# A nanobody against a Rhodopirellula response regulator

The target is a two-component system response regulator from Rhodopirellula, or possibly one domain of it. The nanobody's site spans helices, strands and the loops beside them. All structures and outcomes here come from computer prediction, so real binding may differ.

Target sequence: MPVVLIVDDEPDIRESVQRWLSSAGMSTGFACDGMDCLAQAAKLCPDLIVMDVLMPRMNGITAIRELRNNDKFATTPILVLSASLADENEAYIAGANQVLAKPYQGRQLIQVVQQLLLDETRLSDGKAIST

Starting nanobody: EVQLVESGGGVVQPGRSLRLSCAASGFLFELYAMHWVRQAPGKGLEWIGYIGSGGSSDYNPSLKSLVTISRDDSTNTLYLQMNSLRAEDTAIYYCANNNGGGYRLGNVEYFTYWGKGTLVTVSS

The predicted pose of the binder on its target:
Amino acid sequence: MPVVLIVDDEPDIRESVQRWLSSAGMSTGFACDGMDCLAQAAKLCPDLIVMDVLMPRMNGITAIRELRNNDKFATTPILVLSASLADENEAYIAGANQVLAKPYQGRQLIQVVQQLLLDETRLSDGKAIST
Amino acid sequence: EVQLVESGGGVVQPGRSLRLSCAASGFLFELYAMHWVRQAPGKGLEWIGYIGSGGSSDYNPSLKSLVTISRDDSTNTLYLQMNSLRAEDTAIYYCANNNGGGYRLGNVEYFTYWGKGTLVTVSS
């Protein structure tokens, strides 16, 4: 059962995302901001992180940079939820794997999360670069 | 099965423009950032740029004025527009994506899927 860390400062959003991901057979944990994300990720060792951008204390972009500077999370899939093109670009630069634009539907969230988890499984089989 | 198939390469005269295509299948193309990479003869891989699922883009600073990346999610097609081509642009051009294996924009070692490439030769 995949473990997904949900990082968002709004409790109602965390609960809604939890319900959607749980309905798809995933286990979830919570973090309320970017600082909490770093602590919870270390505890849970999640298979995927769903990250909101706009949060107090430490925003999602800064949190991604901190996660990627830690070898433990170098390849952990990070899905960013973004309200703007500027945030999308900054998220990819910081190291996000995918961005889902707001507003989004629960079905879209489930589909992206499932695909990212499948892609991570296939990467464990190794890959050669063509030259 | 994920497949990326580049097309539109060939011999082109200096100063001309060329548009390459990448047909994608086997994944939810509209939800992924897509990249272009090239390899000139005897050289390493050079990242060209990306276009995100929301339409944001960024480019290798050395190529930024010469290239434009676009996508058509209705046809699962990625495009590379190249202008004012020069002999130094002779290379094999690849499309690629970064599905869960990498995290640094422009770091080709983290790209998960690659096409076979299409050769562009710029010569008179």
């Amino acid at each position: 059962m995949p473990v997904v860390l949900i990082v968002d400062d709004e409790p109602d959003i965390r609960e809604s995302v939890q319900r959607w991901l749980s309905s798809a057979g995933m286990s979830t944990g919570f973090a309320c901001d970017g600082m909490d994300c770093l602590a919870q990720a270390a505890k849970l060792c999640p298979d995927l992180i769903v990250m909101d951008v706009l949060m107090p204390r430490m925003n999602g972009i800064t949190a991604i940079r901190e996660l990627r500077n830690n070898d433990k999370f170098a390849t952990t899939p990070i899905l960013v939820l973004s309200a703007s093109l500027a945030d999308e670009n900054e998220a990819y630069i910081a190291g996000a794997n995918q961005v889902l634009a707001k507003p989004y539907q629960g079905r879209q969230l489930i589909q992206v999360v499932q695909q990212l988890l499948l892609d991570e499984t296939r990467l464990s089989d190794g890959k050669a670069i063509s030259t | 099965e994920v497949q990326l198939v580049e097309s539109g390469g060939g011999v082109v005269q200096p100063g001309r423009s060329l548009r390459l295509s990448c047909a994608a299948s086997g994944f939810l193309f509209e939800l992924y950032a897509m990249h272009w990479v090239r390899q000139a003869p005897g050289k390493g891989l050079e990242w060209i740029g990306y276009i995100g699922s929301g339409g944001s883009s960024d480019y290798n600073p050395s190529l930024k004025s010469l290239v434009t990346i676009s996508r058509d999610d209705s046809t699962n097609t990625l495009y590379l527009q190249m202008n004012s081509l020069r002999a130094e642009d002779t290379a094999i051009y690849y499309c690629a994506n970064n599905n869960g294996g990498g995290y640094r924009l422009g770091n080709v070692e983290y790209f998960t899927y690659w096409g076979k490439g299409t050769l562009v030769t710029v010569s008179s």

Numbering runs sequentially along each chain, without an antibody scheme. Every change is in the binder. Each candidate is built from and compared with the reference, the best design so far.

## The CDR loops across the site

What happens with Leu28Lys in CDR1 and Gly101Ala in CDR3? Computed binding goes down, and the start remains the reference. Leu28 originally rests against target Gln111, while Gly101 grazes target Asn97. The candidate has no reliable predicted pose, so its contacts cannot show whether the new charge or the added methyl group is responsible.

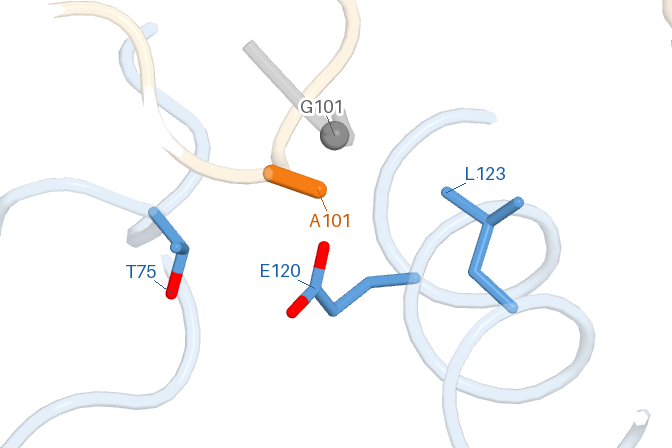
Gly101Ala is shown with target Thr75, Glu120 and Leu123, with the old side chain gray, the new one orange and target residues blue, as in all close-ups. These views use one predicted model apiece and draw its polar contacts as dashes; the text goes by what most predictions agree on, which may be fewer bonds.

How does Ser56Arg in CDR2 fare alongside Thr112Asp in CDR3? The pair lowers computed binding and is dropped. Ser56 hydrogen-bonds to target Glu88 through both backbone and side chain and lies against target Asn89, whereas Thr112 only brushes target Leu123. The new contacts are uncertain, but arginine may be too long to replace serine's close hydrogen bond.

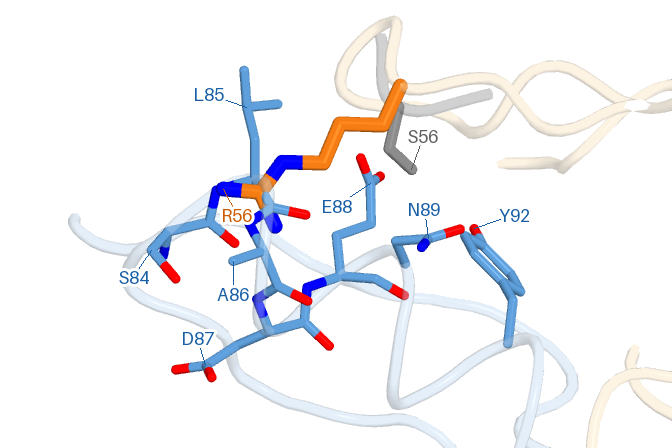
Ser56Arg is laid onto the earlier design's pose, with target Leu85, Glu88, Asn89 and Tyr92.

What if Ser56Arg comes with Leu105Asp instead? Computed binding again goes down, and the binder cannot be placed with confidence. In the reference, Leu105 of CDR3 sits against target Tyr92 and Ile93. A carboxylate would probably suit that hydrophobic patch poorly, though either change could explain the result.

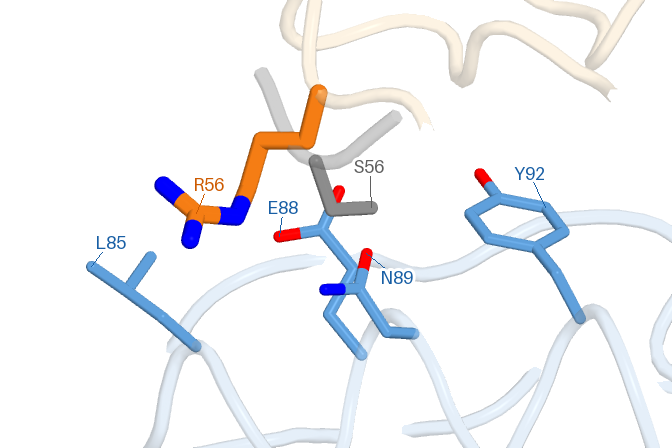
Ser56Arg appears with target Leu85, Glu88, Asn89 and Tyr92.

What do Arg104Gln and Leu105Gln do together in CDR3? They bring computed binding down and are not kept. Arg104 has no consistent target partner, so replacing the leucine beside target Tyr92 and Ile93 with a polar amide seems the likelier cause. The candidate offers no dependable pose to confirm this.

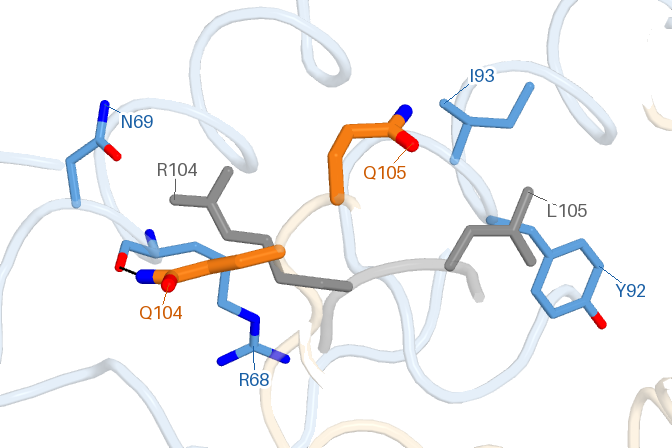
Arg104Gln and Leu105Gln are drawn with target Arg68, Asn69, Tyr92 and Ile93.

How about Leu31Trp in CDR1 with Phe111Glu in CDR3? Computed binding falls, and the pose is uncertain. Leu31 originally meets target Val112, where tryptophan may be too bulky. Phe111 makes no lasting target contact, so any effect of glutamate there might come through the loop's shape.

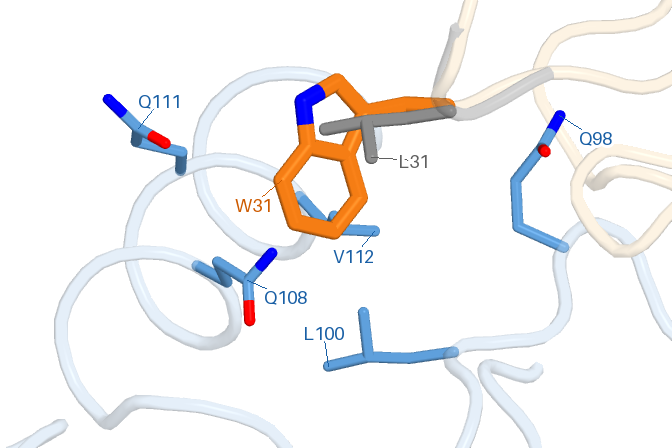
Leu31Trp is overlaid on the earlier design's pose, with target Gln98, Leu100, Gln108, Gln111 and Val112.

What does Tyr103Ile do on its own? It takes computed binding down, so the start is still the reference. This CDR3 tyrosine lies against target Arg68, and no trustworthy placement emerges with isoleucine. A flat ring may offer a surface that a branched side chain cannot match.

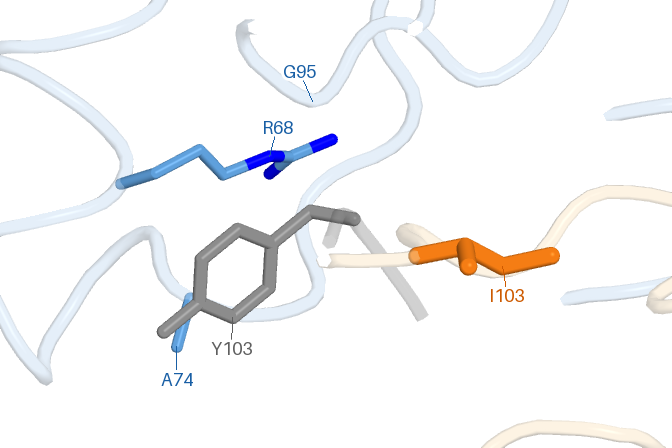
Tyr103Ile is shown with target Arg68, Ala74 and Gly95.

## CDR2 and the target's Glu88 helix

What follows from Gly54Leu in CDR2? Computed binding goes up sharply, and this candidate becomes the reference. Glycine offers only a backbone hydrogen bond to target Glu88. Leucine keeps that bond and nestles against target Ser82, Ala83, Glu88 and Ala101, apparently filling an empty space with nonpolar bulk. Binder Ser56 also gains contact with target Leu85, while binder Tyr32 loses its hydrogen bond to target Asp119.

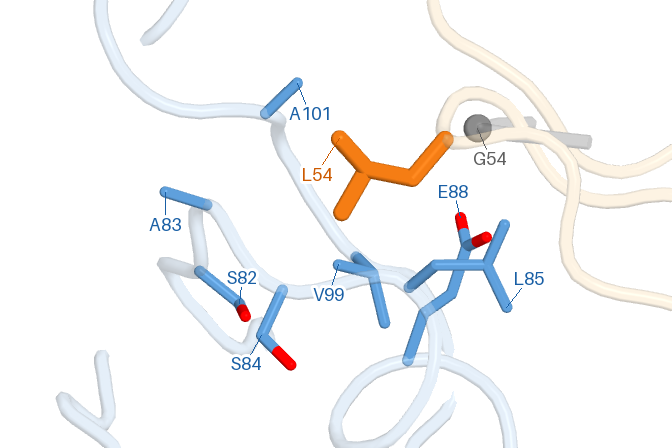
Gly54Leu appears with target residues including Ser82, Ala83, Glu88, Val99 and Ala101.

How does the same loop respond to Gly52Lys and Ser56Lys? Computed binding drops steeply, and neither is kept. Gly52 lies at the edge of contact with target Glu88, to which Ser56 hydrogen-bonds. The new arrangement is unclear, but long lysines may crowd this spot despite the opposite charge nearby.

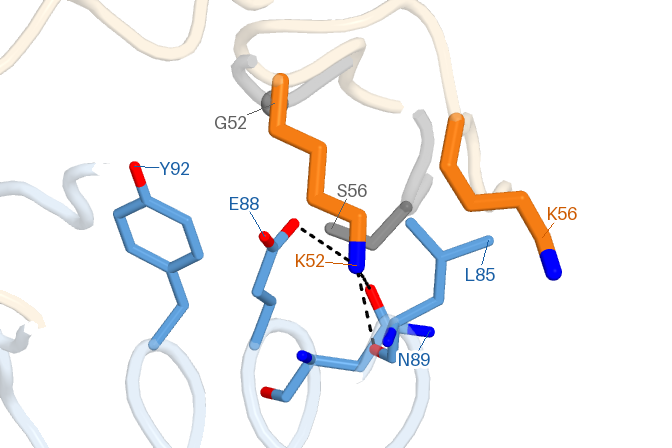
Gly52Lys and Ser56Lys are drawn with target Leu85, Glu88, Asn89 and Tyr92.

## Around target Asn89, Tyr92 and Gln98

What comes of Tyr32Phe in CDR1 with Phe111Leu in CDR3? Computed binding goes up, and both changes join Leu54 in the reference. Tyr32 contacts target Gln98 and hydrogen-bonds to target Gln111. Phenylalanine gives up that bond but lies against target Gln98, Val112 and Gln115, suggesting a snugger fit without the hydroxyl.

Binder Asn98 also gains hydrogen bonds to target Asn97 and Gln98, and binder Tyr103 reaches target Tyr92. Position 111 has no stable target contact before or after, but an indirect contribution remains possible.

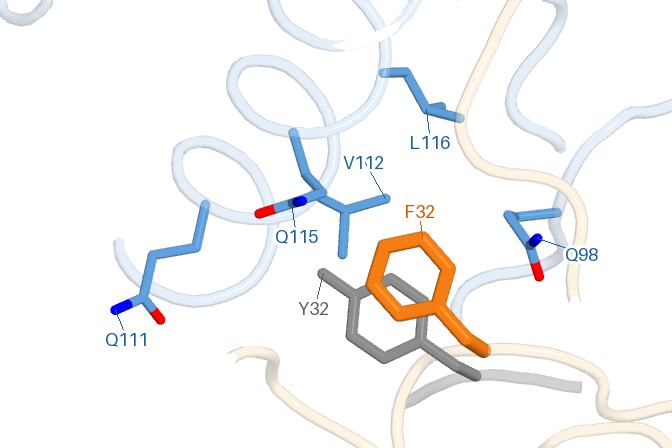
Tyr32Phe is shown with target Gln98, Gln111, Val112, Gln115 and Leu116.

Where do Ala33Leu and Tyr103His lead? Computed binding goes far down, so the reference stands. In CDR1, Leu33 retains alanine's contact with target Tyr92 and its backbone hydrogen bond to target Gln98. His103, however, loses tyrosine's hold on target Tyr92, Gly95, Ala96 and Asn97, and binder Asn98 and Gly101 lose their bonds to target Asn97. A loosened CDR3, extra bulk at position 33, or both may outweigh the contacts gained elsewhere.

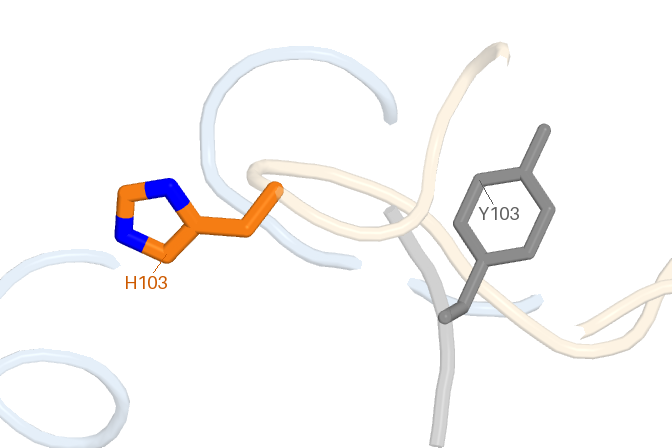
Tyr103His is shown with the old binder laid onto the new pose and no target residue close enough to draw.

What is the effect of Phe32Pro with Gly102Pro? Computed binding falls a long way, and both are discarded. Pro32 only skims target Gln98 and lacks the ring's other contacts. Binder Ala33 and Ser53 also lose their hydrogen bonds to target Gln98 and Val99, respectively. Pro102 settles against target Thr75 and Leu123, whereas glycine makes only glancing contacts, but the rigid prolines may distort their loops.

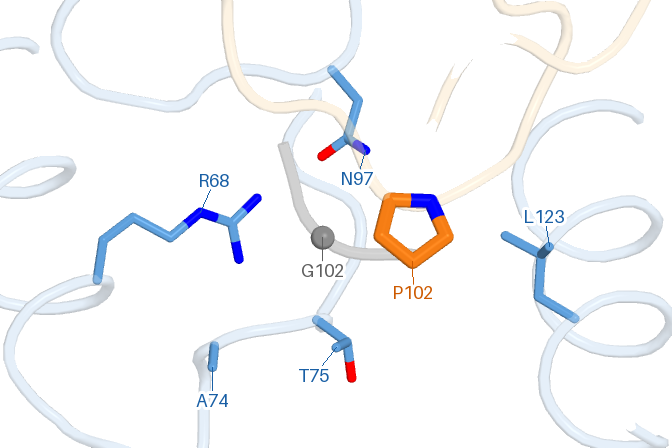
Gly102Pro appears with target Arg68, Ala74, Thr75, Asn97 and Leu123.

What about Ser57Arg in CDR2? Computed binding holds about level, and the reference keeps serine. Either residue scarcely reaches target Asn89, which suggests a tolerant position on the rim. A new contact between binder Leu45 and target Ile129 brings no evident benefit.

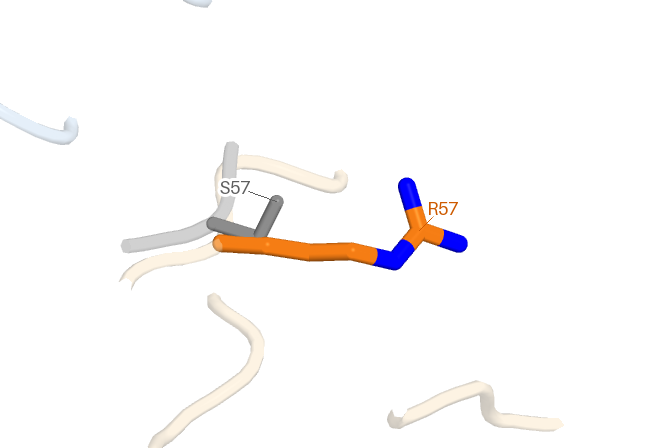
Ser57Arg is shown with no target residue near enough to draw.

How does Ala33Thr perform alone? It sends computed binding sharply down and is not retained. Threonine preserves alanine's contacts and adds hydrogen bonds to target Tyr92 and Gln98, so the contacts do not explain the loss. One possibility, consistent with the Ala33Leu candidate, is that there is little room beyond a methyl group.

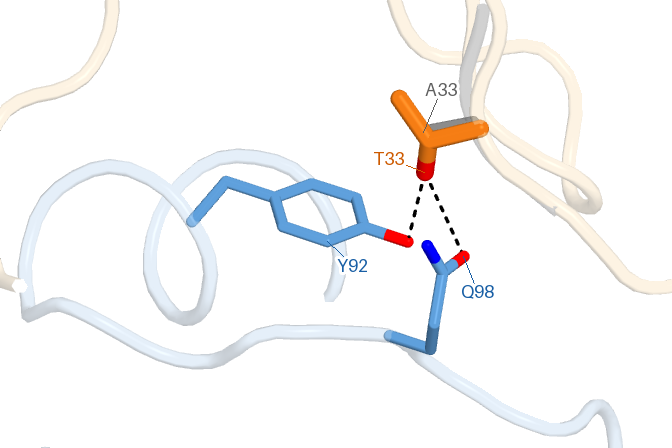
Ala33Thr is drawn with target Tyr92 and Gln98.

## Along CDR3

What happens when Asn98Asp accompanies Tyr113Gly? Computed binding declines, leaving the reference as it is. Binder Asn98 hydrogen-bonds to target Asn97 and Gln98, whereas aspartate sits against target Asp119, where like charges probably repel. Gly113 loses tyrosine's hydrogen bond to target Arg122, and binder Tyr103 slips off target Tyr92, Gly95 and Ala96. Both changes may contribute.

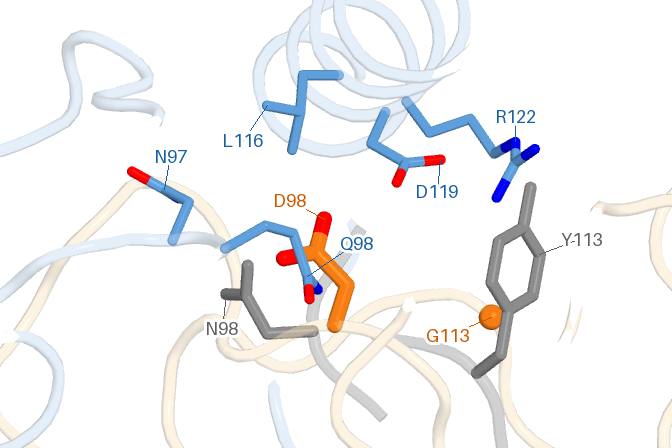
Asn98Asp and Tyr113Gly appear with target Asn97, Gln98, Leu116, Asp119 and Arg122.

What does Gly101Asp bring? Computed binding goes down by a wide margin, so glycine stays. The backbone hydrogen bond to target Asn97 survives, and binder Gly102 even gains one to target Thr75, leaving no clear explanation in the contacts. The loop may need glycine's flexibility, which would also fit the candidate containing Gly101Ala.

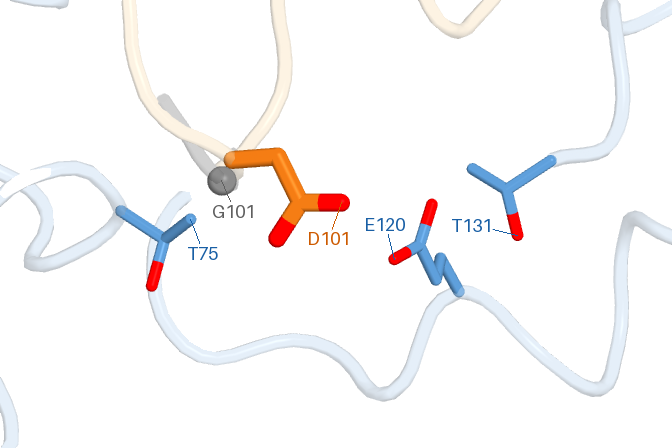
Gly101Asp is shown with target Thr75, Glu120 and Thr131.

How does Leu105Pro compare? Computed binding drops heavily, and leucine is kept. Proline still meets target Tyr92 and Ile93, but binder Asn98 loses its bond to target Asn97, and binder Tyr103 leaves target Ala96. Nonpolar character alone seems insufficient, perhaps because proline constrains the backbone.

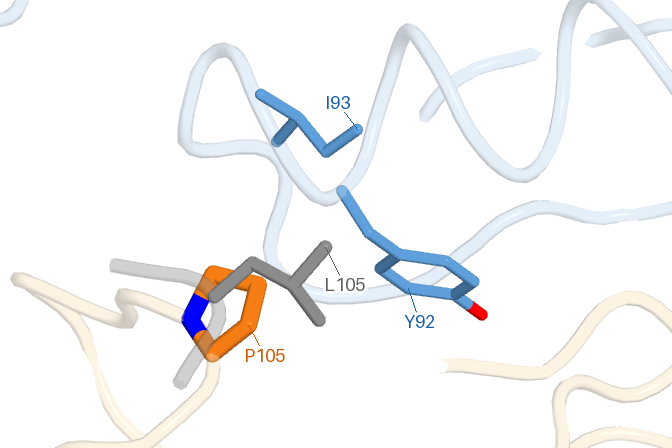
Leu105Pro is drawn with target Tyr92 and Ile93.

What results from Asn99Val with Tyr103Phe? Computed binding rises, and both enter the reference. Asn99 contacts target Gln115 and Asp119, while valine retains only the Gln115 contact. Phe103 covers target Tyr92, Gly95, Ala96 and Asn97 just as tyrosine does. No added contact explains the gain. Less polar side chains may be easier to bury here, but neither change can be credited alone.

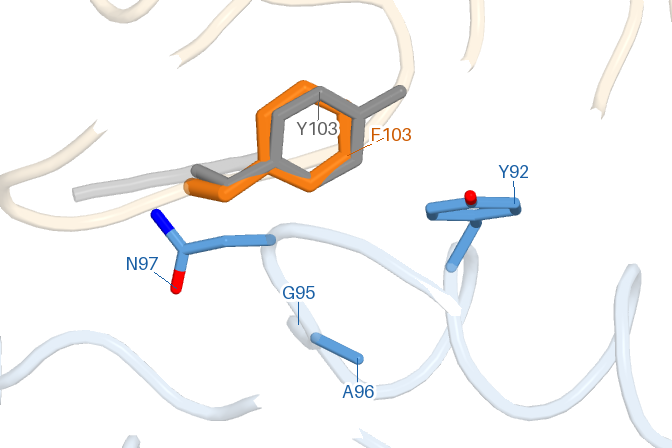
Tyr103Phe appears with target Tyr92, Gly95, Ala96 and Asn97.

## The whole interface

The best design carries Tyr32Phe, Gly54Leu, Asn99Val, Tyr103Phe and Phe111Leu. Its computed binding is far above that of the start, and its interface is predicted with confidence.

Final nanobody: EVQLVESGGGVVQPGRSLRLSCAASGFLFELFAMHWVRQAPGKGLEWIGYIGSLGSSDYNPSLKSLVTISRDDSTNTLYLQMNSLRAEDTAIYYCANNVGGGFRLGNVEYLTYWGKGTLVTVSS

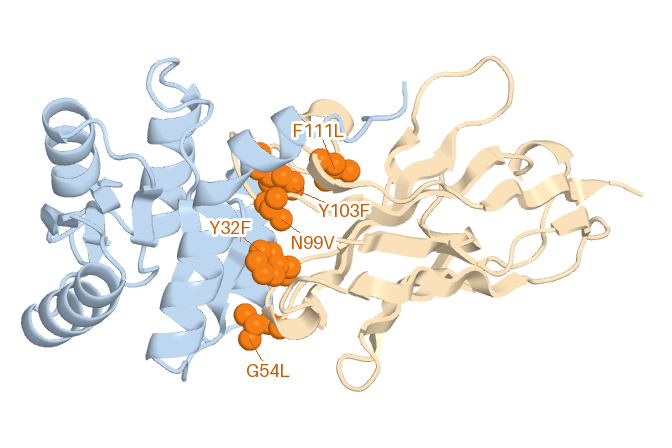
The final complex shows the target in pale blue and the binder in pale orange, with side chains that differ from the start as orange spheres.

In CDR2, the predictions favor leucine at position 54, the one gain traced to a single change, set against target Ala83, Glu88, Val99 and Ala101. Its small neighbors Ser53, Gly55 and Ser56 hydrogen-bond to target Glu88. In CDR1, the favored design places Leu31 and Phe32 against target Val112, with compact Ala33 beside target Tyr92 and Gln98. In CDR3, it uses neutral Asn98 and flexible Gly101 to bond to target Asn97, an aromatic ring at position 103, and Leu105 on target Tyr92 and Ile93.

Single changes argue against threonine at binder position 33, aspartate at 101, isoleucine at 103 and proline at 105. Paired changes suggest, less firmly, avoiding long positive side chains near target Glu88, negative charge near target Asp119, polar replacements for binder Leu105 and proline at binder position 32. Overall, the predictions favor well-fitted nonpolar side chains that leave the loops' backbone hydrogen bonds intact.